Editing a nanobody against a LysR family transcriptional regulator

The target was a LysR family transcriptional regulator from Gammaproteobacteria, possibly a single domain of it.

Target sequence: MRDDLNAIPVFVTVVESGNFASAAAILHVTRSAVGKTIARLEARLGVALFQRTTRRQLLTEEGEQFYLQCREALERIREAEETLPARQR

Starting nanobody, numbered sequentially along the chain: QVQLQESGGGLVQAGGSLRLSCATSTHILNFIQVAWFRQAPGKEREFVAVLLWVADYTDYANSVKNRFTISRDNAKNTVYLQMNSLKPEDTAVYYCAARRSYPNDYSPSSFDNWGQGTQVTVSS

Here is the predicted structure of the unmutated complex.
């Protein structure tokens, strides 16, 4: 089992799939691993990305802004990869 | 105000194919998610397909799995639905839907932007 997930793709996958369990299924890891990765990310950033309400994993305002920035960055990396000559062959 | 416009619908014989397009008036990445829904006469609007941006993960209703493919072209701000091996049961108005807020699931109530729809009619 992977002990160290890249936090940014994990966070973005949680947002886009709607919950931690769906993200875990997509990423082929446990829900606990997703939760720990998100918690470490929030600690590193010094902000909460998800609201700490009961069972809902709603984004904070900071979480929404961070998601948009992360998605843009990852999409630019994807676009760069697609322009490489080897991929166009 | 975001505008979604479906196109590509029409009449096709069973076994045939169509490709639907959903063009947006804004950059496609301004949404968290874009999905296709359909509504047959006398039935509720139902989920068809969804595409997640970063993971390139796709998901489909069981009834269309392996026959329909959702895809995107970011440069054209367009999401597509390729529909193959069409059946009369696929006859419906097809809607493109999008959301900018954190999603809870793929239900129609989770999407806050909708196109006008495009009719697909599959004759036997």
């Amino acid at each position: 089992m992977r002990d160290d997930l890249n936090a940014i793709p994990v966070f973005v996958t949680v947002v886009e799939s709607g919950n931690f369990a769906s993200a875990a299924a997509i990423l082929h890891v446990t829900r606990s691993a997703v939760g720990k990765t998100i918690a470490r990310l929030e600690a590193r950033l010094g902000v909460a990305l998800f609201q700490r309400t009961t069972r809902r994993q709603l984004l904070t305002e900071e979480g929404e802004q961070f998601y948009l920035q992360c998605r843009e960055a990852l999409e630019r990396i994807r676009e760069a990869e697609e322009t490489l000559p080897a991929r166009q062959r | 105000q975001v505008q979604l416009q479906e196109s590509g619908g029409g009449l096709v014989q069973a076994g045939g194919s169509l490709r639907l397009s959903c063009a947006t008036s804004t950059h496609i990445l301004n949404f968290i998610q874009v999905a296709w829904f359909r509504q047959a006469p006398g039935k509720e609007r139902e989920f068809v397909a969804v595409l997640l941006w970063v993971a390139d993960y796709t998901d489909y209703a069981n009834s269309v799995k392996n026959r329909f493919t959702i895809s995107r072209d970011n440069a054209k701000n367009t999401v597509y639905l390729q529909m193959n091996s069409l059946k009369p049961e696929d006859t419906a108005v097809y809607y493109c839907a999008a959301r900018r807020s954190y999603p809870n699931d793929y239900s129609p109530s989770s999407f806050d932007n909708w196109g006008q729809g495009t009719q697909v009619t599959v004759s036997s």

All structures and effects described here are model-based predictions, not experimental measurements.

In the first round, the grip of the N30->W + W53->M variant on the target was predicted to neither tighten nor loosen. In CDR1, W30 gained a backbone hydrogen bond to the target's R71. In CDR2, M53 kept the backbone bond to the target's E16, which needs no particular side chain. The starting design remained the running best.

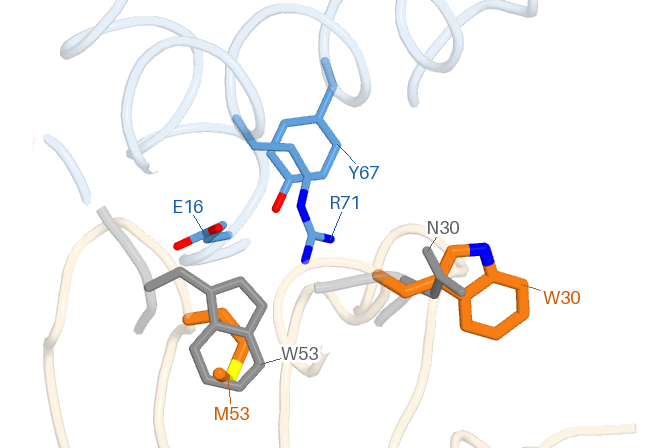
N30->W + W53->M near the target's E16, Y67 and R71, with old side chains gray, new ones orange and target residues blue. These views use one predicted model apiece and draw its polar contacts as dashes; the text follows the consensus of the predictions, so the two can differ.

In terms of predicted binding, L52->R in CDR2 was a step backward and was dropped. The leucine had rested against the target's E16 and S17, and the variant could not be placed reliably. Despite the nearby acid, a long, charged side chain apparently suited this spot less than a compact, nonpolar one.

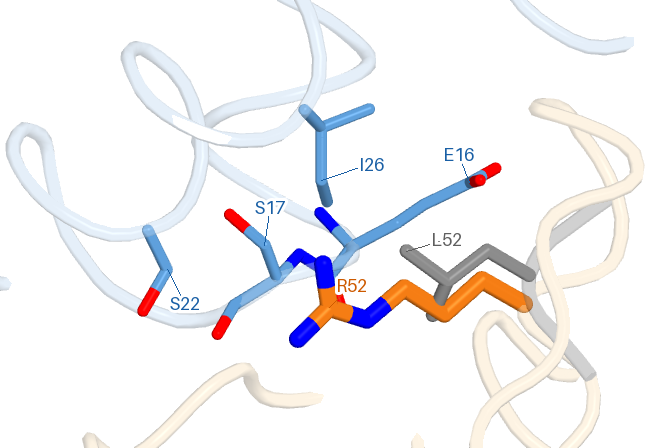
L52->R overlaid on the earlier pose, near the target's E16, S17 and I26.

When introduced into CDR3, P103->V had no appreciable effect on predicted binding. The proline had only grazed the target's V15, E16 and G18, whereas valine leaned on its R56. That contact evidently added little, and proline stayed.

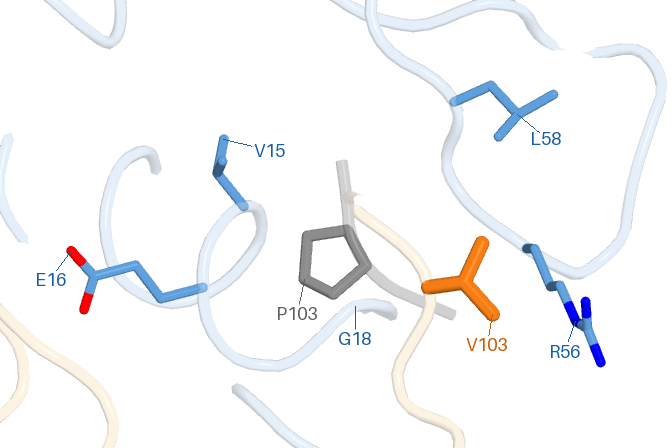
P103->V near the target's V15, E16, G18 and R56.

The modelled grip of the F31->G + L52->K + N104->D variant loosened, and it was discarded with its pose uncertain. The binder's F31 had offered a backbone hydrogen bond to the target's R71, while its N104 had made only faint contacts. A positive charge again replacing L52 was a plausible cause, though not an isolated one.

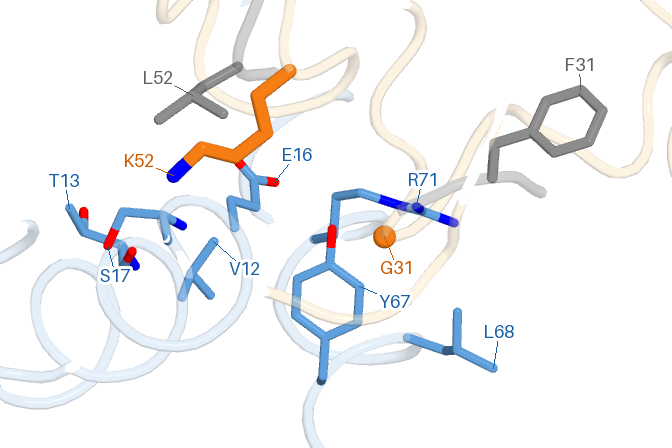
F31->G and L52->K overlaid on the earlier pose, near the target's E16, S17 and R71.

For predicted binding, L52->P + P103->I was a step backward and was not kept. No dependable pose emerged. Since the binder had tolerated the similar valine at 103, suspicion fell on proline at 52, which would remove leucine's packing and constrain the backbone.

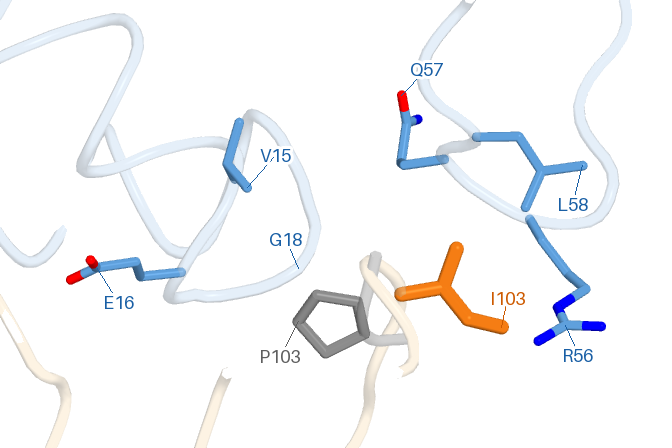
P103->I near the target's V15, E16, G18 and R56.

Introducing W53->I + N104->D greatly improved predicted binding and gave a new running best. I53 preserved the backbone bond to the target's E16, and D104 turned a marginal contact into a salt bridge with the target's R56. The binder's A55, Y57 and Y102 gained contacts with the target's T13, L27 and E64, respectively, while its F31 lost the bond to R71 and its framework let go of E75. The charge pairing was an attractive explanation, but neither edit was tried alone.

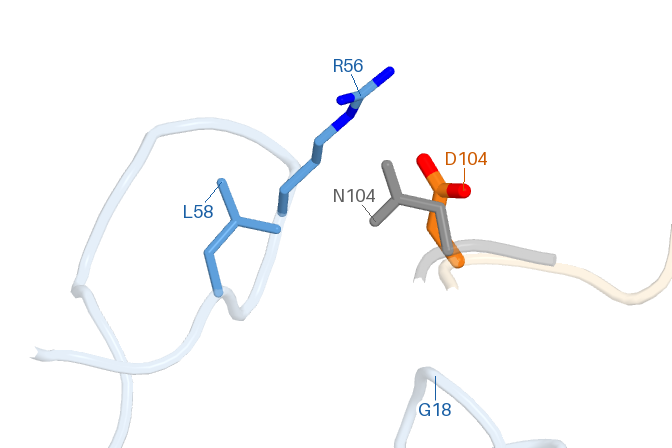
N104->D near the target's G18, R56 and L58.

The grip of the L29->S + Y57->I + P103->G variant was predicted to loosen, so it was set aside. In CDR1, serine gave up leucine's contact with the target's E75 and its backbone bond to R71. I57 in CDR2 reached the target's I26 but not L27. Glycine lost the packing that P103 had by then acquired against the target's E16 and S17, and the neighboring Y102 lost its hydrogen bond to E64. Smaller side chains probably left too little surface in contact.

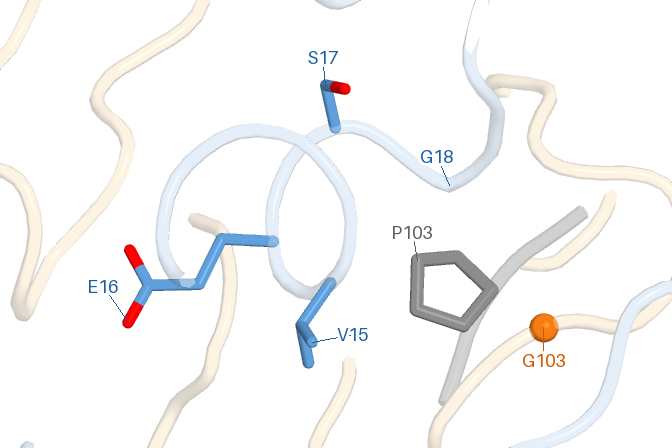
P103->G near the target's V15, E16, S17 and G18.

In modelled binding, Y57->L + P103->A + D104->L fell behind the running best. L57 added the target's T13 to its contacts with I26 and L27, but A103 lost proline's packing. L104 could lie against the target's R56 without pairing with its charge. The CDR3 losses seemed the likelier cause, and none of the edits was kept.

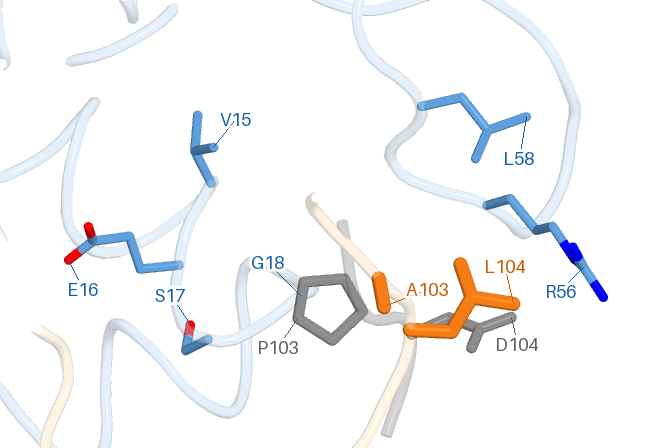
P103->A and D104->L near the target's E16, S17, G18 and R56.

When introduced into CDR3, S110->E improved predicted binding and was carried forward. Neither serine nor glutamate touched the target steadily, so direct contacts did not explain the gain. Any effect was probably indirect: the binder's L29 and P103 gained packing against the target's R71 and G18, and its framework N74 recovered a hydrogen bond to E75.

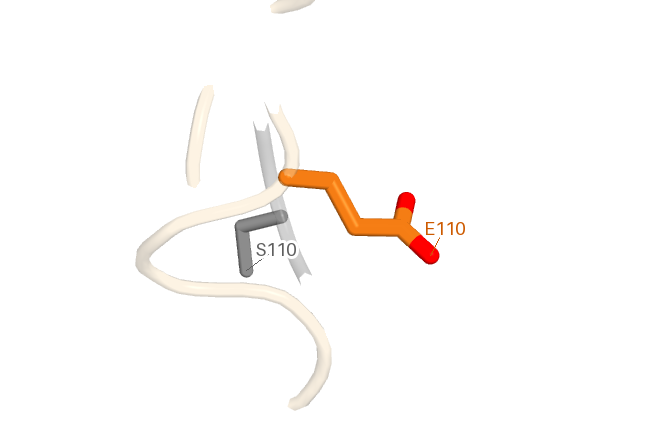
S110->E, with no target residue close enough to be drawn.

The predicted grip of the Q33->T + V54->A + Y106->F variant loosened sharply, and it was rejected. In CDR1, T33 touched the target's E16 but lost glutamine's hydrogen bond to that residue's backbone. In CDR2, A54 kept E16 and R71 but no longer reached the target's V12 and L74. In CDR3, the ring at 106 shifted from the target's R56 to S17, and the binder's D105 lost its bond to N19. These losses may have compounded one another.

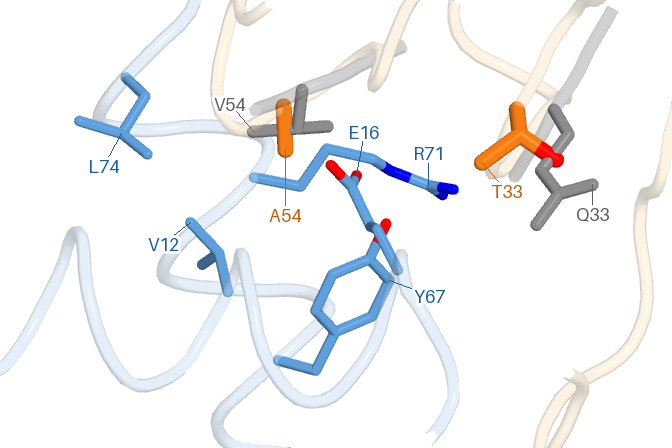
Q33->T and V54->A near the target's V12, E16, R71 and L74.

In terms of predicted binding, L29->S + Q33->T + D56->G was a large step backward and was dropped. The variant had no reliable pose. The binder's L29 had engaged the target's R71 and E75, and its Q33 the backbone of E16, so shortening both may have undermined CDR1. D56 in CDR2 had lacked a steady contact, although glycine could have made that loop more flexible.

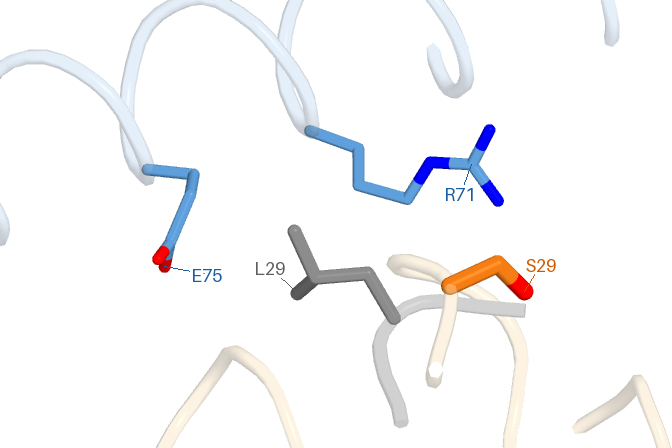
L29->S overlaid on the earlier pose, near the target's R71 and E75.

Introducing V54->A + Y57->L + D105->G improved predicted binding, and this variant became the running best. A54 again gave up the target's V12 and L74, but now added a backbone hydrogen bond to R78, with which the binder's D56 formed a salt bridge. L57 spanned the target's T13 and I26, and the binder's D59 also met I26. G105 lost the bond to the target's N19, and the binder's L29 left R71. A closer CDR2 fit may have outweighed these losses. Both V54->A and Y57->L had appeared in weaker variants, so the combination seemed to matter.

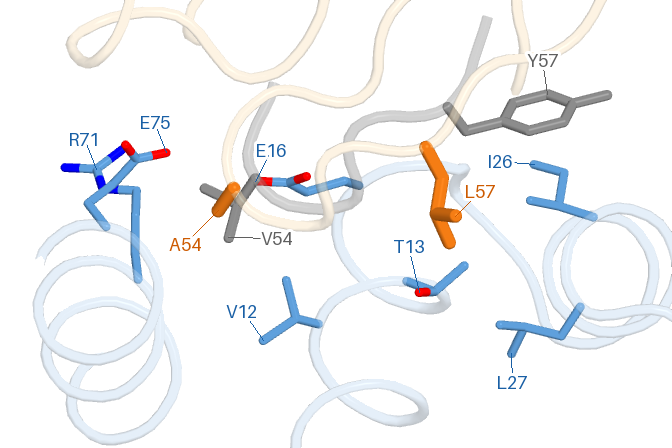
V54->A and Y57->L near the target's V12, T13, E16, I26 and R71.

The grip of the P103->G variant was predicted to loosen, and proline was retained. Glycine lost the packing against the target's E16 and S17, and the binder's Y102 again lost its bond to E64. A new hydrogen bond from the binder's D104 to the target's N19 did not compensate. In this setting, proline's ring probably both supplied contact and steadied CDR3.

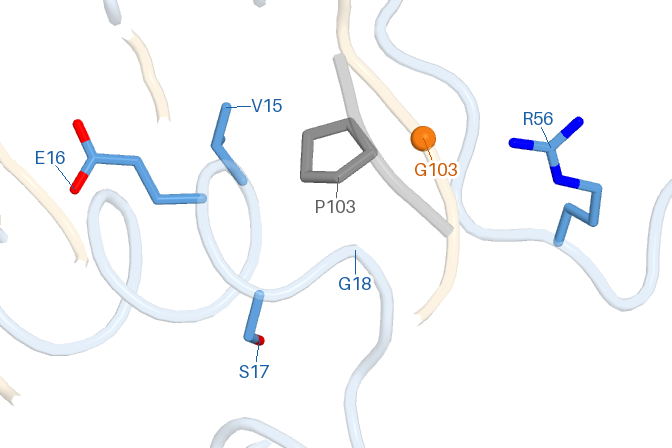
P103->G near the target's E16, S17, G18 and R56.

For predicted binding, L29->S + Q33->T was a step backward and was not adopted. S29 still touched the target's E75, while T33 touched E16 without hydrogen bonding to its backbone. That missing bond or the smaller surface at 29 could have been responsible.

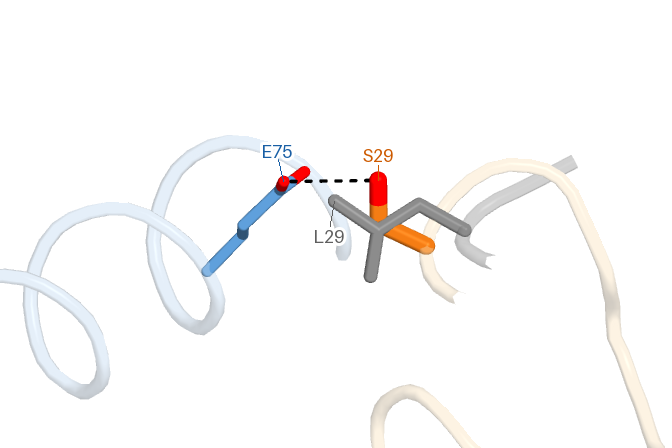
L29->S beside the target's E75.

When introduced together, Q33->T + Y106->F left predicted binding about the same, and the running best stood. This time threonine kept the bond to the backbone of the target's E16, and F106 settled against S17 and I26, which tyrosine had only brushed. Both edits had been in a much weaker variant, so their effect apparently depended on the surrounding residues.

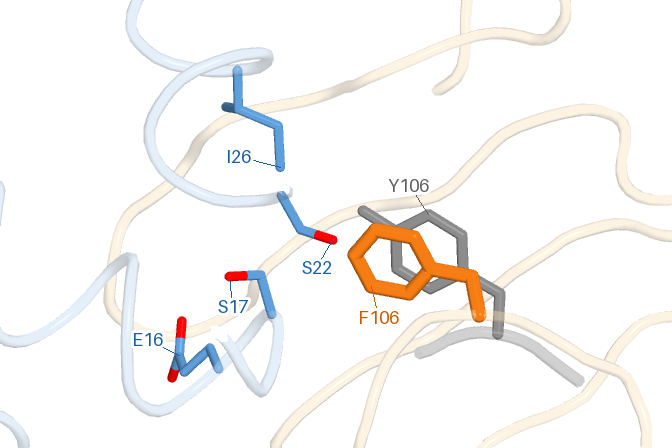
Y106->F near the target's E16, S17, S22 and I26.

The modelled grip of the Q33->T + P103->G variant neither tightened nor loosened, and it was not carried forward. T33 kept the bond to the target's E16 backbone, while G103 lost proline's packing and the binder's Y102 parted from E64. New contacts from the binder's I32, L52 and R99 to the target's Y67, I26 and E16, respectively, may have offset the cost seen with glycine alone.

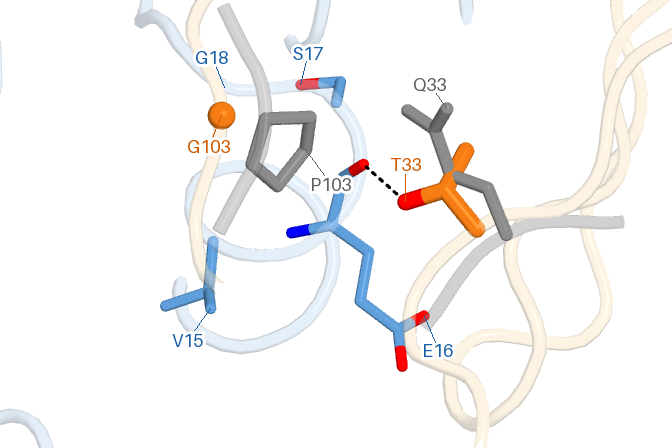
Q33->T + P103->G near the target's V15, E16, S17 and G18.

The best design overall carried W53->I + V54->A + Y57->L + N104->D + D105->G + S110->E. It had a confidently modelled interface and was predicted to bind far better than the starting nanobody.

Final sequence: QVQLQESGGGLVQAGGSLRLSCATSTHILNFIQVAWFRQAPGKEREFVAVLLIAADLTDYANSVKNRFTISRDNAKNTVYLQMNSLKPEDTAVYYCAARRSYPDGYSPSEFDNWGQGTQVTVSS

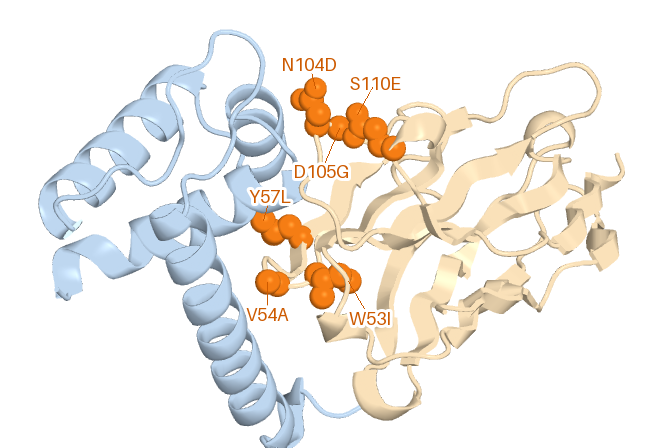
The final complex, with the target pale blue, the binder pale orange and the changed side chains as orange spheres.

The predictions favored a binder built around the target's E16, with hydrogen bonds from Q33 and the backbone of binder residues 53 to 55, and packing from I32, L52 and P103. Leucine at binder position 57 suited the target's T13 and I26, and alanine at 54 worked in combination with it and G105. The binder's Y102, never edited, laid its ring against the target's V15, L59 and Y67 and hydrogen bonded to E64. Acidic side chains were favored opposite the target's arginines: the binder's D56 paired with R78, and its D104 faced R56, although only packing remained there in the final model. Glutamate at binder position 110 helped without a steady contact.

The predictions argued against positive charge or proline at binder position 52 and, with one compensated exception, against glycine or alanine at 103. Serine at 29 and leucine at 104 appeared only in weaker variants, though never alone. Threonine at 33 was tolerated only where the hydrogen bond to the target's E16 backbone survived.